# Designing a minibinder against S-adenosylmethionine tRNA ribosyltransferase

Our target was S-adenosylmethionine tRNA ribosyltransferase from Betaproteobacteria, possibly just one domain of it.

Target sequence: MDQIPLPPNAPALLAALLATRRPEASICPSELARVLAEQAGEPQAWRRWMPAAREAAVTLARLGRVRITQGAIERSPDEPMRGAIRIRRGPGFESL

Starting minibinder: SDEDEAAAAGAGQPDAEPMSPAGRRYIKQLIKVFRLINKAYAVRGNPRKLRRVLRKLRKALKKLKRILQRNPQLSSMRPLLRKLETILRALS

Co-folded model of the target and the binder:
């Protein structure tokens, strides 16, 4: 069981959302939150999933697979982040 | 909190980058695949239930693969498909 962990579906869904867009595109974490809410069967409660969506972005950013930006500034996944963020493909995006 | 952040950051940021019909099909099918994987893990102690879920998962993965084959613009998702297929084999 623990040898093959349950797939962390939030990061995989984030990657999929970015892959459905042009390579230069960015998305808001709310788009992932809405997908996670749909997966959970509670689409109207998508805001509940915002922490999970932001955590998935941090997870993939730490792996170099996405980049987190606020305006023109790329944010480190290891820093506290306040305010709206955008999520973009990172250098390691293709090595999911 | 995330609600305060969403309100302060403009939770109405435009989703001005519409997902193509193929992208929507892919996302919906991927959600189905993840639901089936989660169900497989939940019933893995019951061989009859697990076998039934794995049959559905196998079919769902074939459909996911077909969507990727028909839509080369989604080729960046092939590594994920391979990981999901490995999970199916490990559960089988």
């Amino acid at each position: 069981m623990d040898q093959i962990p349950l797939p962390p579906n939030a990061p995989a869904l984030l990657a999929a959302l970015l892959a459905t867009r042009r390579p230069e595109a960015s998305i808001c974490p709310s788009e992932l939150a809405r997908v996670l809410a749909e997966q959970a069967g509670e689409p109207q409660a998508w805001r509940r999933w915002m922490p999970a969506a932001r955590e998935a972005a941090v997870t993939l950013a730490r792996l170099g697979r996405v980049r987190i930006t606020q305006g023109a500034i790329e944010r480190s996944p290891d820093e506290p982040m306040r305010g709206a963020i955008r999520i973009r493909r990172g250098p390691g995006f293709e090595s999911l | 909190s995330d609600e305060d952040e969403a309100a302060a950051a403009g939770a109405g940021q435009p989703d001005a980058e519409p997902m193509s019909p193929a992208g929507r099909r892919y996302i919906k099918q991927l959600i189905k695949v993840f639901r089936l994987i989660n169900k497989a893990y939940a019933v893995r102690g019951n061989p009859r239930k697990l076998r039934r879920v794995l049959r559905k998962l196998r079919k769902a993965l074939k459909k996911l693969k077909r969507i990727l084959q028909r839509n080369p613009q989604l080729s960046s998702m092939r590594p994920l498909l391979r990981k999901l297929e490995t999970i199916l084999r490990a559960l089988s």

Every structure here was generated by a model, and every effect on binding was predicted from those structures rather than measured.

## The middle of helix 2

We began with two mutations, F34L and L80I. The binder's Phe34, in helix 2, rested against target Asn9, Ala12 and Leu13, and its Leu80, in helix 4, also met Ala12. When the pair was modeled, the complex was greatly destabilized, so the starting sequence remained our working design.

Leu34 kept target Leu13 and reached Pro8, while Ile80 lay against target Leu96. Neither held on to Ala12. That patch of target helix may have been left poorly covered, though this step could not separate the two mutations.

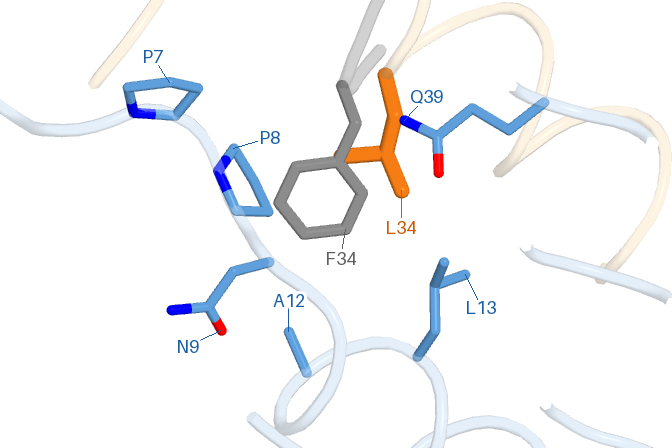
F34L beside target Asn9, Ala12 and Leu13, with the old side chain gray, the new one orange and the target's residues blue. These views use one predicted model apiece and draw its polar contacts as dashes; a bond that most other predictions lack is treated as absent in the text.

The second step took F34L alone, again removing the ring that lay over target Asn9, Ala12 and Leu13. With it in place, the binder was predicted to fall far short of the working design, and the mutation was dropped.

The leucine touched target Pro8, Leu13 and Gln39, but lost Asn9 and Ala12. Farther off, binder Ile27 left target Val35 and binder Tyr26 left target Ala16. Notice that both side chains at position 34 were hydrophobic. The likely difference was shape: a broad, flat ring can cover a stretch of helix that a smaller, branched group cannot.

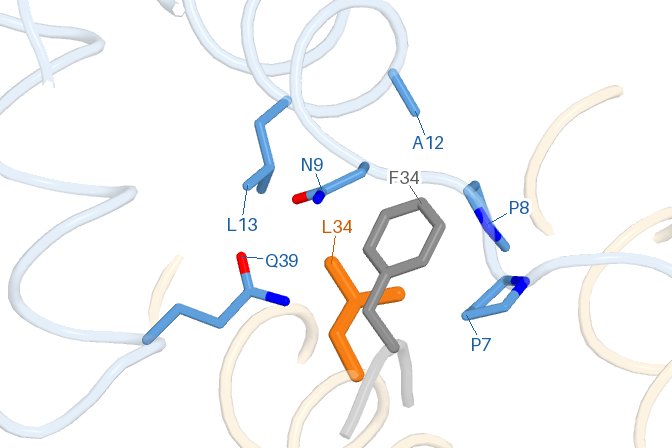
F34L alone, with target Pro8, Asn9, Ala12, Leu13 and Gln39.

## The start of helix 1

Next came D2I, at a binder aspartate that had no lasting contact with the target. Under D2I, predicted binding was essentially unaffected, and we kept Asp2. The isoleucine found no partner either. Trading a charge for a hydrophobic group presumably meant little with no target surface nearby.

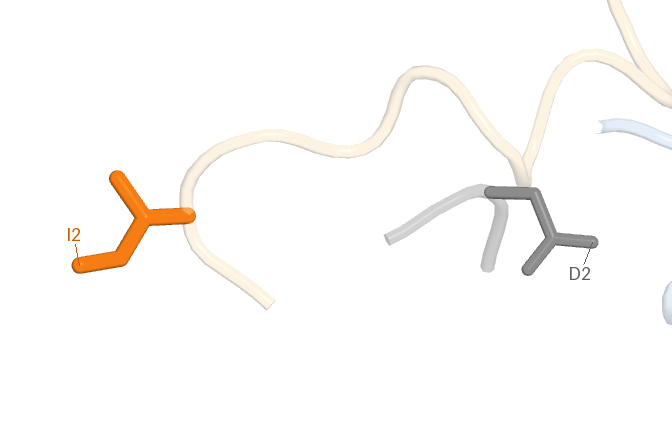
D2I, with the old binder laid onto the new pose and no target residue near enough to draw.

## Around target Thr20

The next mutation was L74F, in the binder loop before helix 4, where leucine leaned on target Thr20. Once it was in the sequence, predicted affinity was higher, and this became the working design.

Phe74 had the same partner, but its surroundings rearranged. Binder Tyr26 now reached Thr20, binder Ile27 and Met19 let go of it, and Met19 also left target Arg21. Threonine offers a methyl group for nonpolar contact, and the larger ring may have covered it more fully. The list of partners alone did not explain the gain.

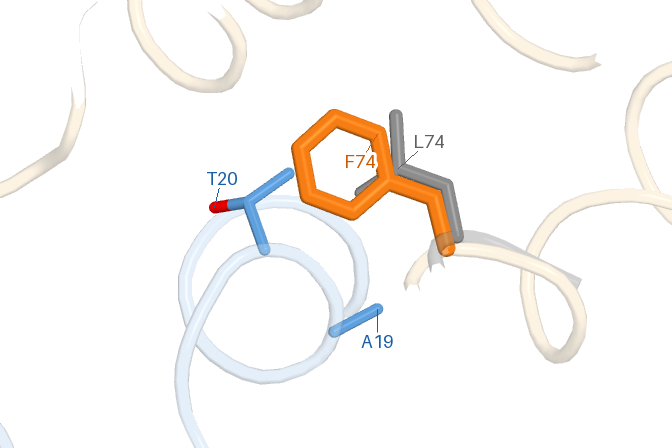
L74F next to target Ala19 and Thr20.

## Helix 2 and the target's Glu38 and Gln39

We then paired F34L with R35I. Binder Phe34 covered the patch around target Leu13, and binder Arg35 hydrogen-bonded to the backbone of target Glu38 and Gln39. Given both mutations, the model expected greatly diminished binding, and neither was kept.

Leu34 again settled by target Pro8, Leu13 and Gln39. Ile35, whose side chain cannot donate a hydrogen bond, only grazed Glu38 and Gln39. Because F34L alone had produced a large predicted loss, we could not tell what losing the arginine cost.

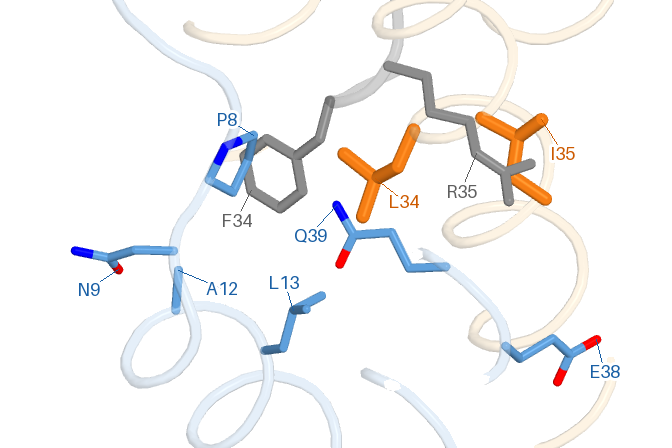
F34L and R35I, with target Asn9, Ala12, Leu13, Glu38 and Gln39.

## Position 4 in helix 1

D4E lengthened a binder aspartate that did not engage the target. The mutant's predicted binding was preserved, and the working design stayed as it was. Glutamate carried the same charge a little farther out and still reached nothing, which probably explains the indifference.

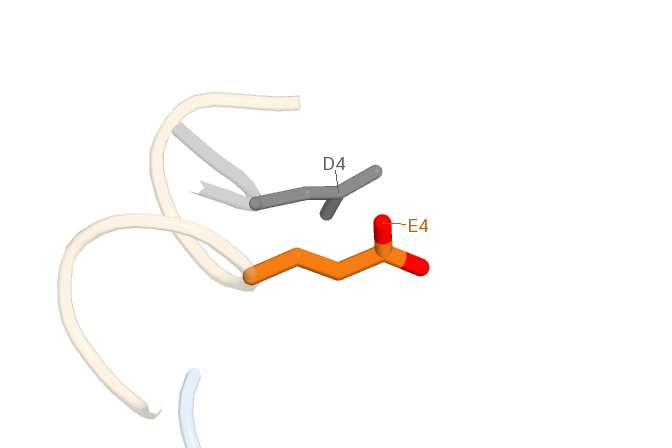
D4E, with the old binder laid onto the new pose and no target residue within drawing range.

## The earlier part of helix 2

The following step combined K28R and L30S. Binder Lys28 formed a salt bridge with target Glu38, and binder Leu30 sat against target Leu13. When these were modeled, the complex was destabilized, so we left both behind.

Arg28 kept the positive charge but made only glancing contact with Glu38, and Ser30 hardly reached Leu13. A small, polar serine is a poor partner for leucine, so lost hydrophobic contact was a plausible cause. The salt bridge went at the same time, however, and either change could have contributed.

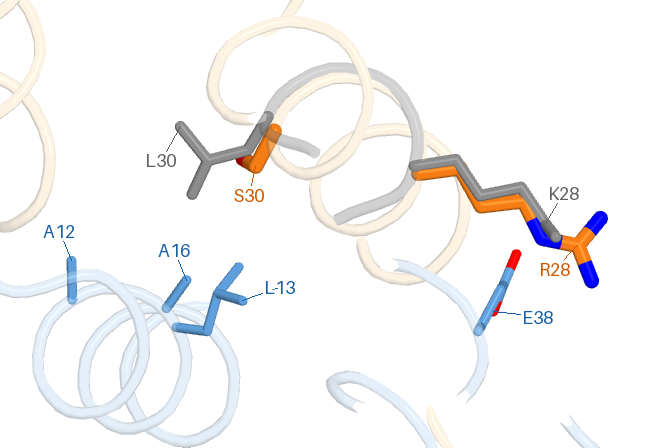
L30S and K28R, with target Ala12, Leu13, Ala16 and Glu38.

Then came A7P and I27L. Binder Ala7, in helix 1, brushed target Met50 and Arg54, while binder Ile27 nestled among target Ala16, Leu17 and Val35. With both in place, the binder was predicted to underperform the working design, which we retained.

Pro7 made no persistent contact, and Leu27 kept only Val35. Leucine is the same size as isoleucine but branches one carbon farther out, which may have spoiled the fit between the target's helices. Proline can also disrupt a helix, so we could not blame position 27 alone.

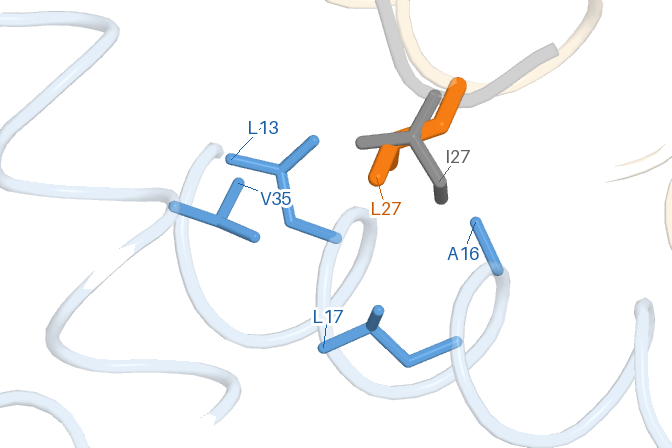
I27L among target Leu13, Ala16, Leu17 and Val35.

## The loop after helix 1, and helix 4

Our next step brought Q13Y and M77Q. Binder Gln13, in the loop after helix 1, had no regular partner, and binder Met77, in helix 4, lay over target Ala16 and Ala19. Under these mutations, predicted binding was better, and both joined Phe74 in the working design.

The pose shifted. Tyr13 lay against target Arg86, and Gln77 still covered both alanines. Binder Asp15 gained a backbone-to-backbone hydrogen bond with target Ser26 and a salt bridge with target Arg88, while binder Met19 regained target Arg21. In exchange, binder Tyr26 left target Ala16 and Thr20, and binder Arg35 lost its bond to the backbone of target Glu38.

Aromatic rings pair well with arginine's flat, charged end, so tyrosine may have helped dock the loop. Neither mutation was tried alone, though, and the credit belonged to the pair.

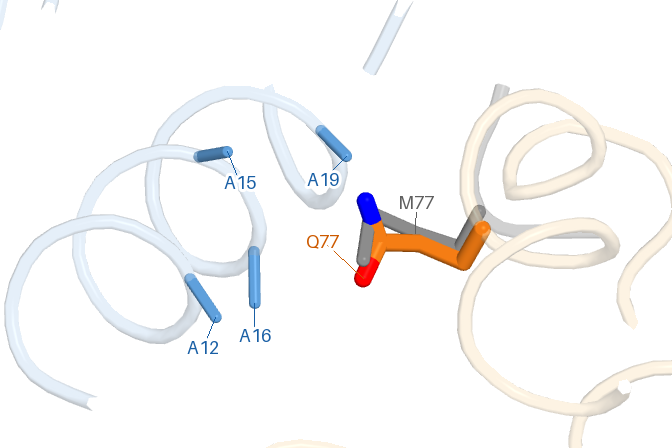
M77Q facing target Ala15, Ala16 and Ala19.

We followed with A16W and S76M. The binder's Ala16 lightly touched target Ser26 and Arg86, and its Ser76 skimmed target Ala19, Phe93 and Glu94. Once both were in the sequence, predicted affinity was about unchanged, and they were not carried forward.

Trp16 hydrogen-bonded to target Glu31, and Met76 pressed against target Ala19 and Phe93. Both were chemically sensible pairings, so the contacts did not explain the lack of a gain.

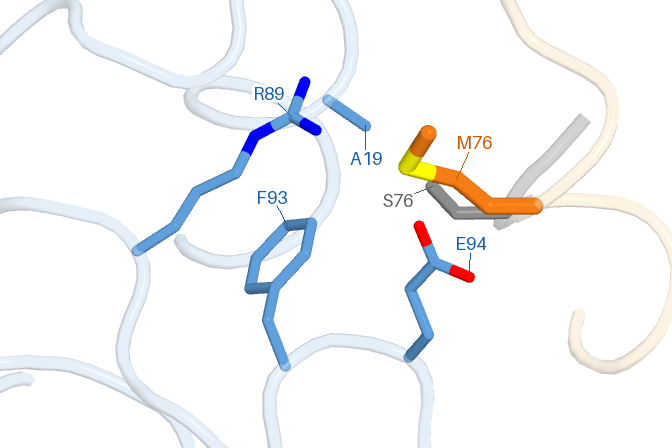
S76M near target Ala19, Phe93 and Glu94.

Next were A9V and A16S, both in the binder's loop. Ala9 had faint contact with target Cys28 and Ser30, as Ala16 did with target Ser26 and Arg86. Given this pair, the model expected more or less unaltered binding, so we kept the alanines.

The pose moved, leaving Val9 without a partner, while Ser16 hydrogen-bonded to target Glu31 and Arg86. Binder Asp15 lost its links to target Ser26 and Arg88. One set of polar contacts may simply have replaced another.

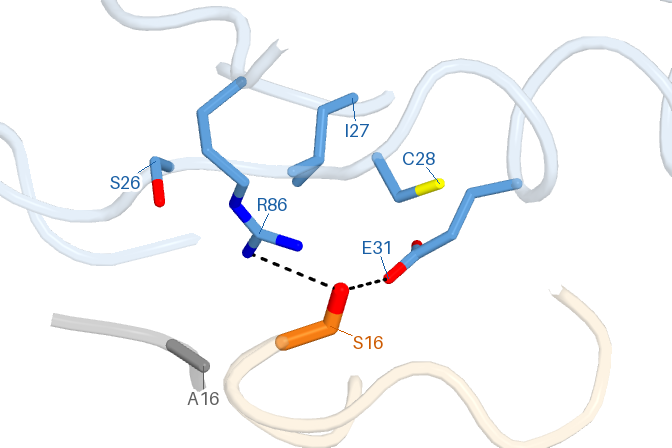
A16S with target Ser26, Glu31 and Arg86.

G10D added a side chain at a binder loop glycine that just reached target Arg86. In this mutant, predicted binding was preserved, and the working design stood.

Asp10 met target Met50 and Ala84 and formed a salt bridge with target Arg54. Why no benefit? Perhaps the new bridge only repaid the cost of stripping water from the charges and restraining a flexible loop.

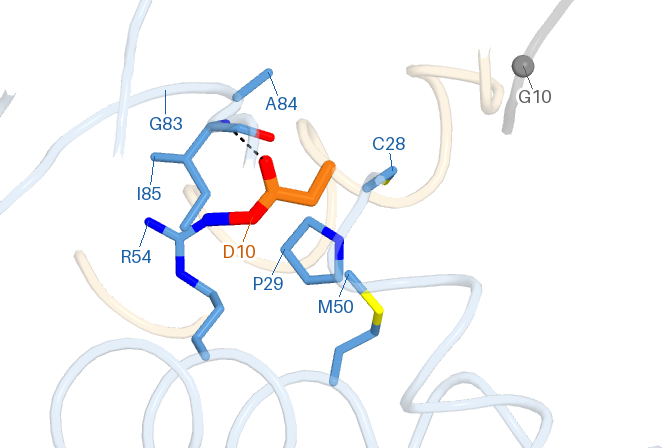
G10D near target Met50, Arg54 and Ala84, with the old binder laid onto the new pose.

## The start of helix 2

Then we tried G23F, at a binder glycine in slight contact with target Thr20. When it was modeled, the complex was severely destabilized, and Gly23 stayed.

The model could not place this variant on the target with any certainty, so there were no new contacts to trust. Most likely the glycine let helix 2 approach the target closely, leaving no room for a ring. Phenylalanine had been favored near this same threonine at position 74, so the available space seemed to matter as much as the chemistry.

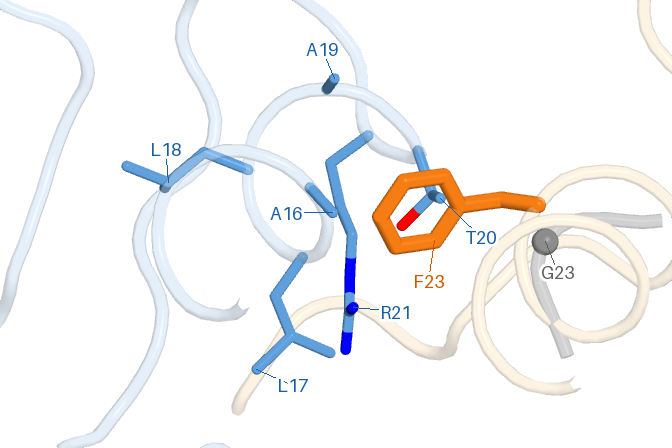
G23F near target Ala16, Leu17 and Thr20, with the variant laid onto the earlier design's pose.

## Helix 1 and its adjoining loop

Another step paired A6V with D15R. Binder Ala6 stayed clear of the target, whereas binder Asp15 held the backbone bond to target Ser26 and the salt bridge to target Arg88. With both mutations in place, the binder was predicted to roughly match the working design, and neither was adopted.

Val6 found no partner, and Arg15 only skirted target Arg86. The pose shifted, binder Tyr13 moved from Arg86 to target Gly71, and binder Lys28 lost its bridge to target Glu38. That even a charge reversal was tolerated suggested a loop with several comparable ways to settle.

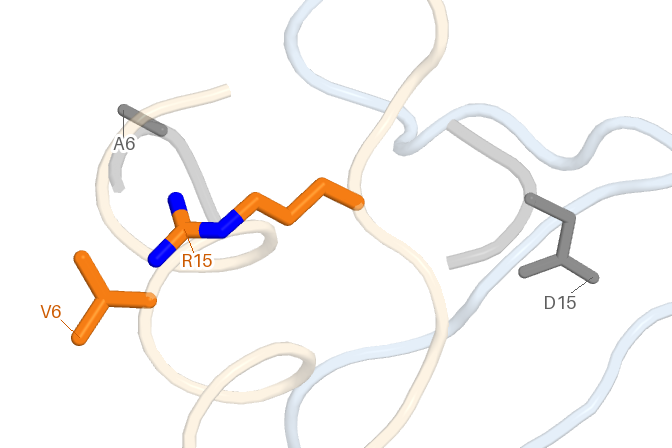
D15R and A6V, with the old binder laid onto the new pose and no target residue close enough to show.

E5T replaced a binder glutamate in helix 1 that had no sustained contact with the target. Under E5T, predicted binding was about the same, and we kept Glu5. The threonine did hydrogen-bond to target Arg47, but a bond at an exposed edge competes with water and may have been worth little.

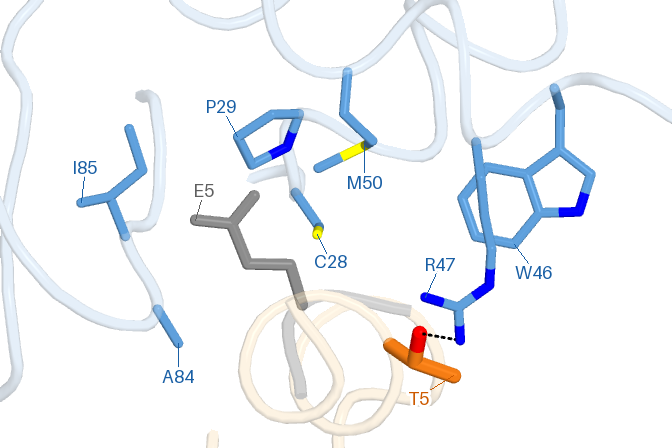
E5T near target Trp46, Arg47 and Met50.

E5D shortened that same unengaged glutamate. Once it was in the sequence, predicted affinity was again practically unchanged, and it too was set aside. Asp5 made only marginal contact with target Cys28 and Met50. With glutamate, threonine and aspartate all faring alike, this position seemed to contribute little.

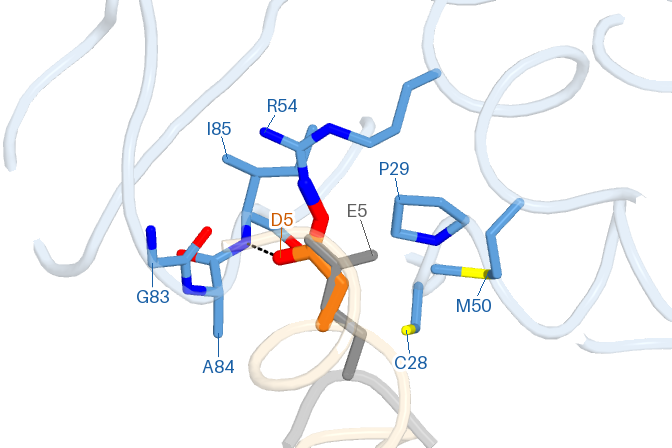
E5D beside target Cys28, Pro29 and Met50.

## What the target wants from a binder

The best design overall carried L74F, Q13Y and M77Q. Its predicted binding was far better than that of the starting sequence, and the model was confident in its interface.

Final minibinder: SDEDEAAAAGAGYPDAEPMSPAGRRYIKQLIKVFRLINKAYAVRGNPRKLRRVLRKLRKALKKLKRILQRNPQFSSQRPLLRKLETILRALS

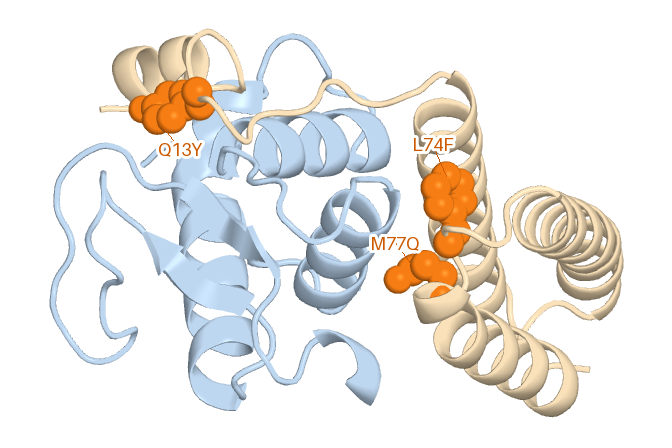
The whole final complex, with the target pale blue, the binder pale orange and the side chains that differ from the start as orange spheres.

The predictions favored a closely fitted hydrophobic face on the binder's helix 2. The clearest preference was for a ring at position 34, over target Asn9 and Leu13. They also supported keeping Ile27 against target Ala16, Leu17, Thr20 and Val35, and Leu30 against target Leu13, although those were changed only in pairs. Binder Ile31, never varied, extended this face to target Val35, Glu38 and Gln39, with binder Lys28 and Arg35 as polar neighbors.

Around that core, the predictions favored phenylalanine at binder position 74 against target Thr20. They also favored the combination of binder Tyr13 on target Arg86 and binder Gln77 over target Ala16 and Ala19. Binder Glu17 and Met19 met the target's loop at Arg21 but went untested.

The changes to avoid, by these predictions, were shrinking Phe34 to leucine, putting a bulky ring at Gly23 and, less certainly, reshaping Ile27 or making Leu30 small and polar. Extra hydrogen bonds and salt bridges from helix 1 and its loop brought no clear gain. What the predictions favored most consistently was nonpolar side chains shaped to fit the target's helix from Asn9 to Thr20.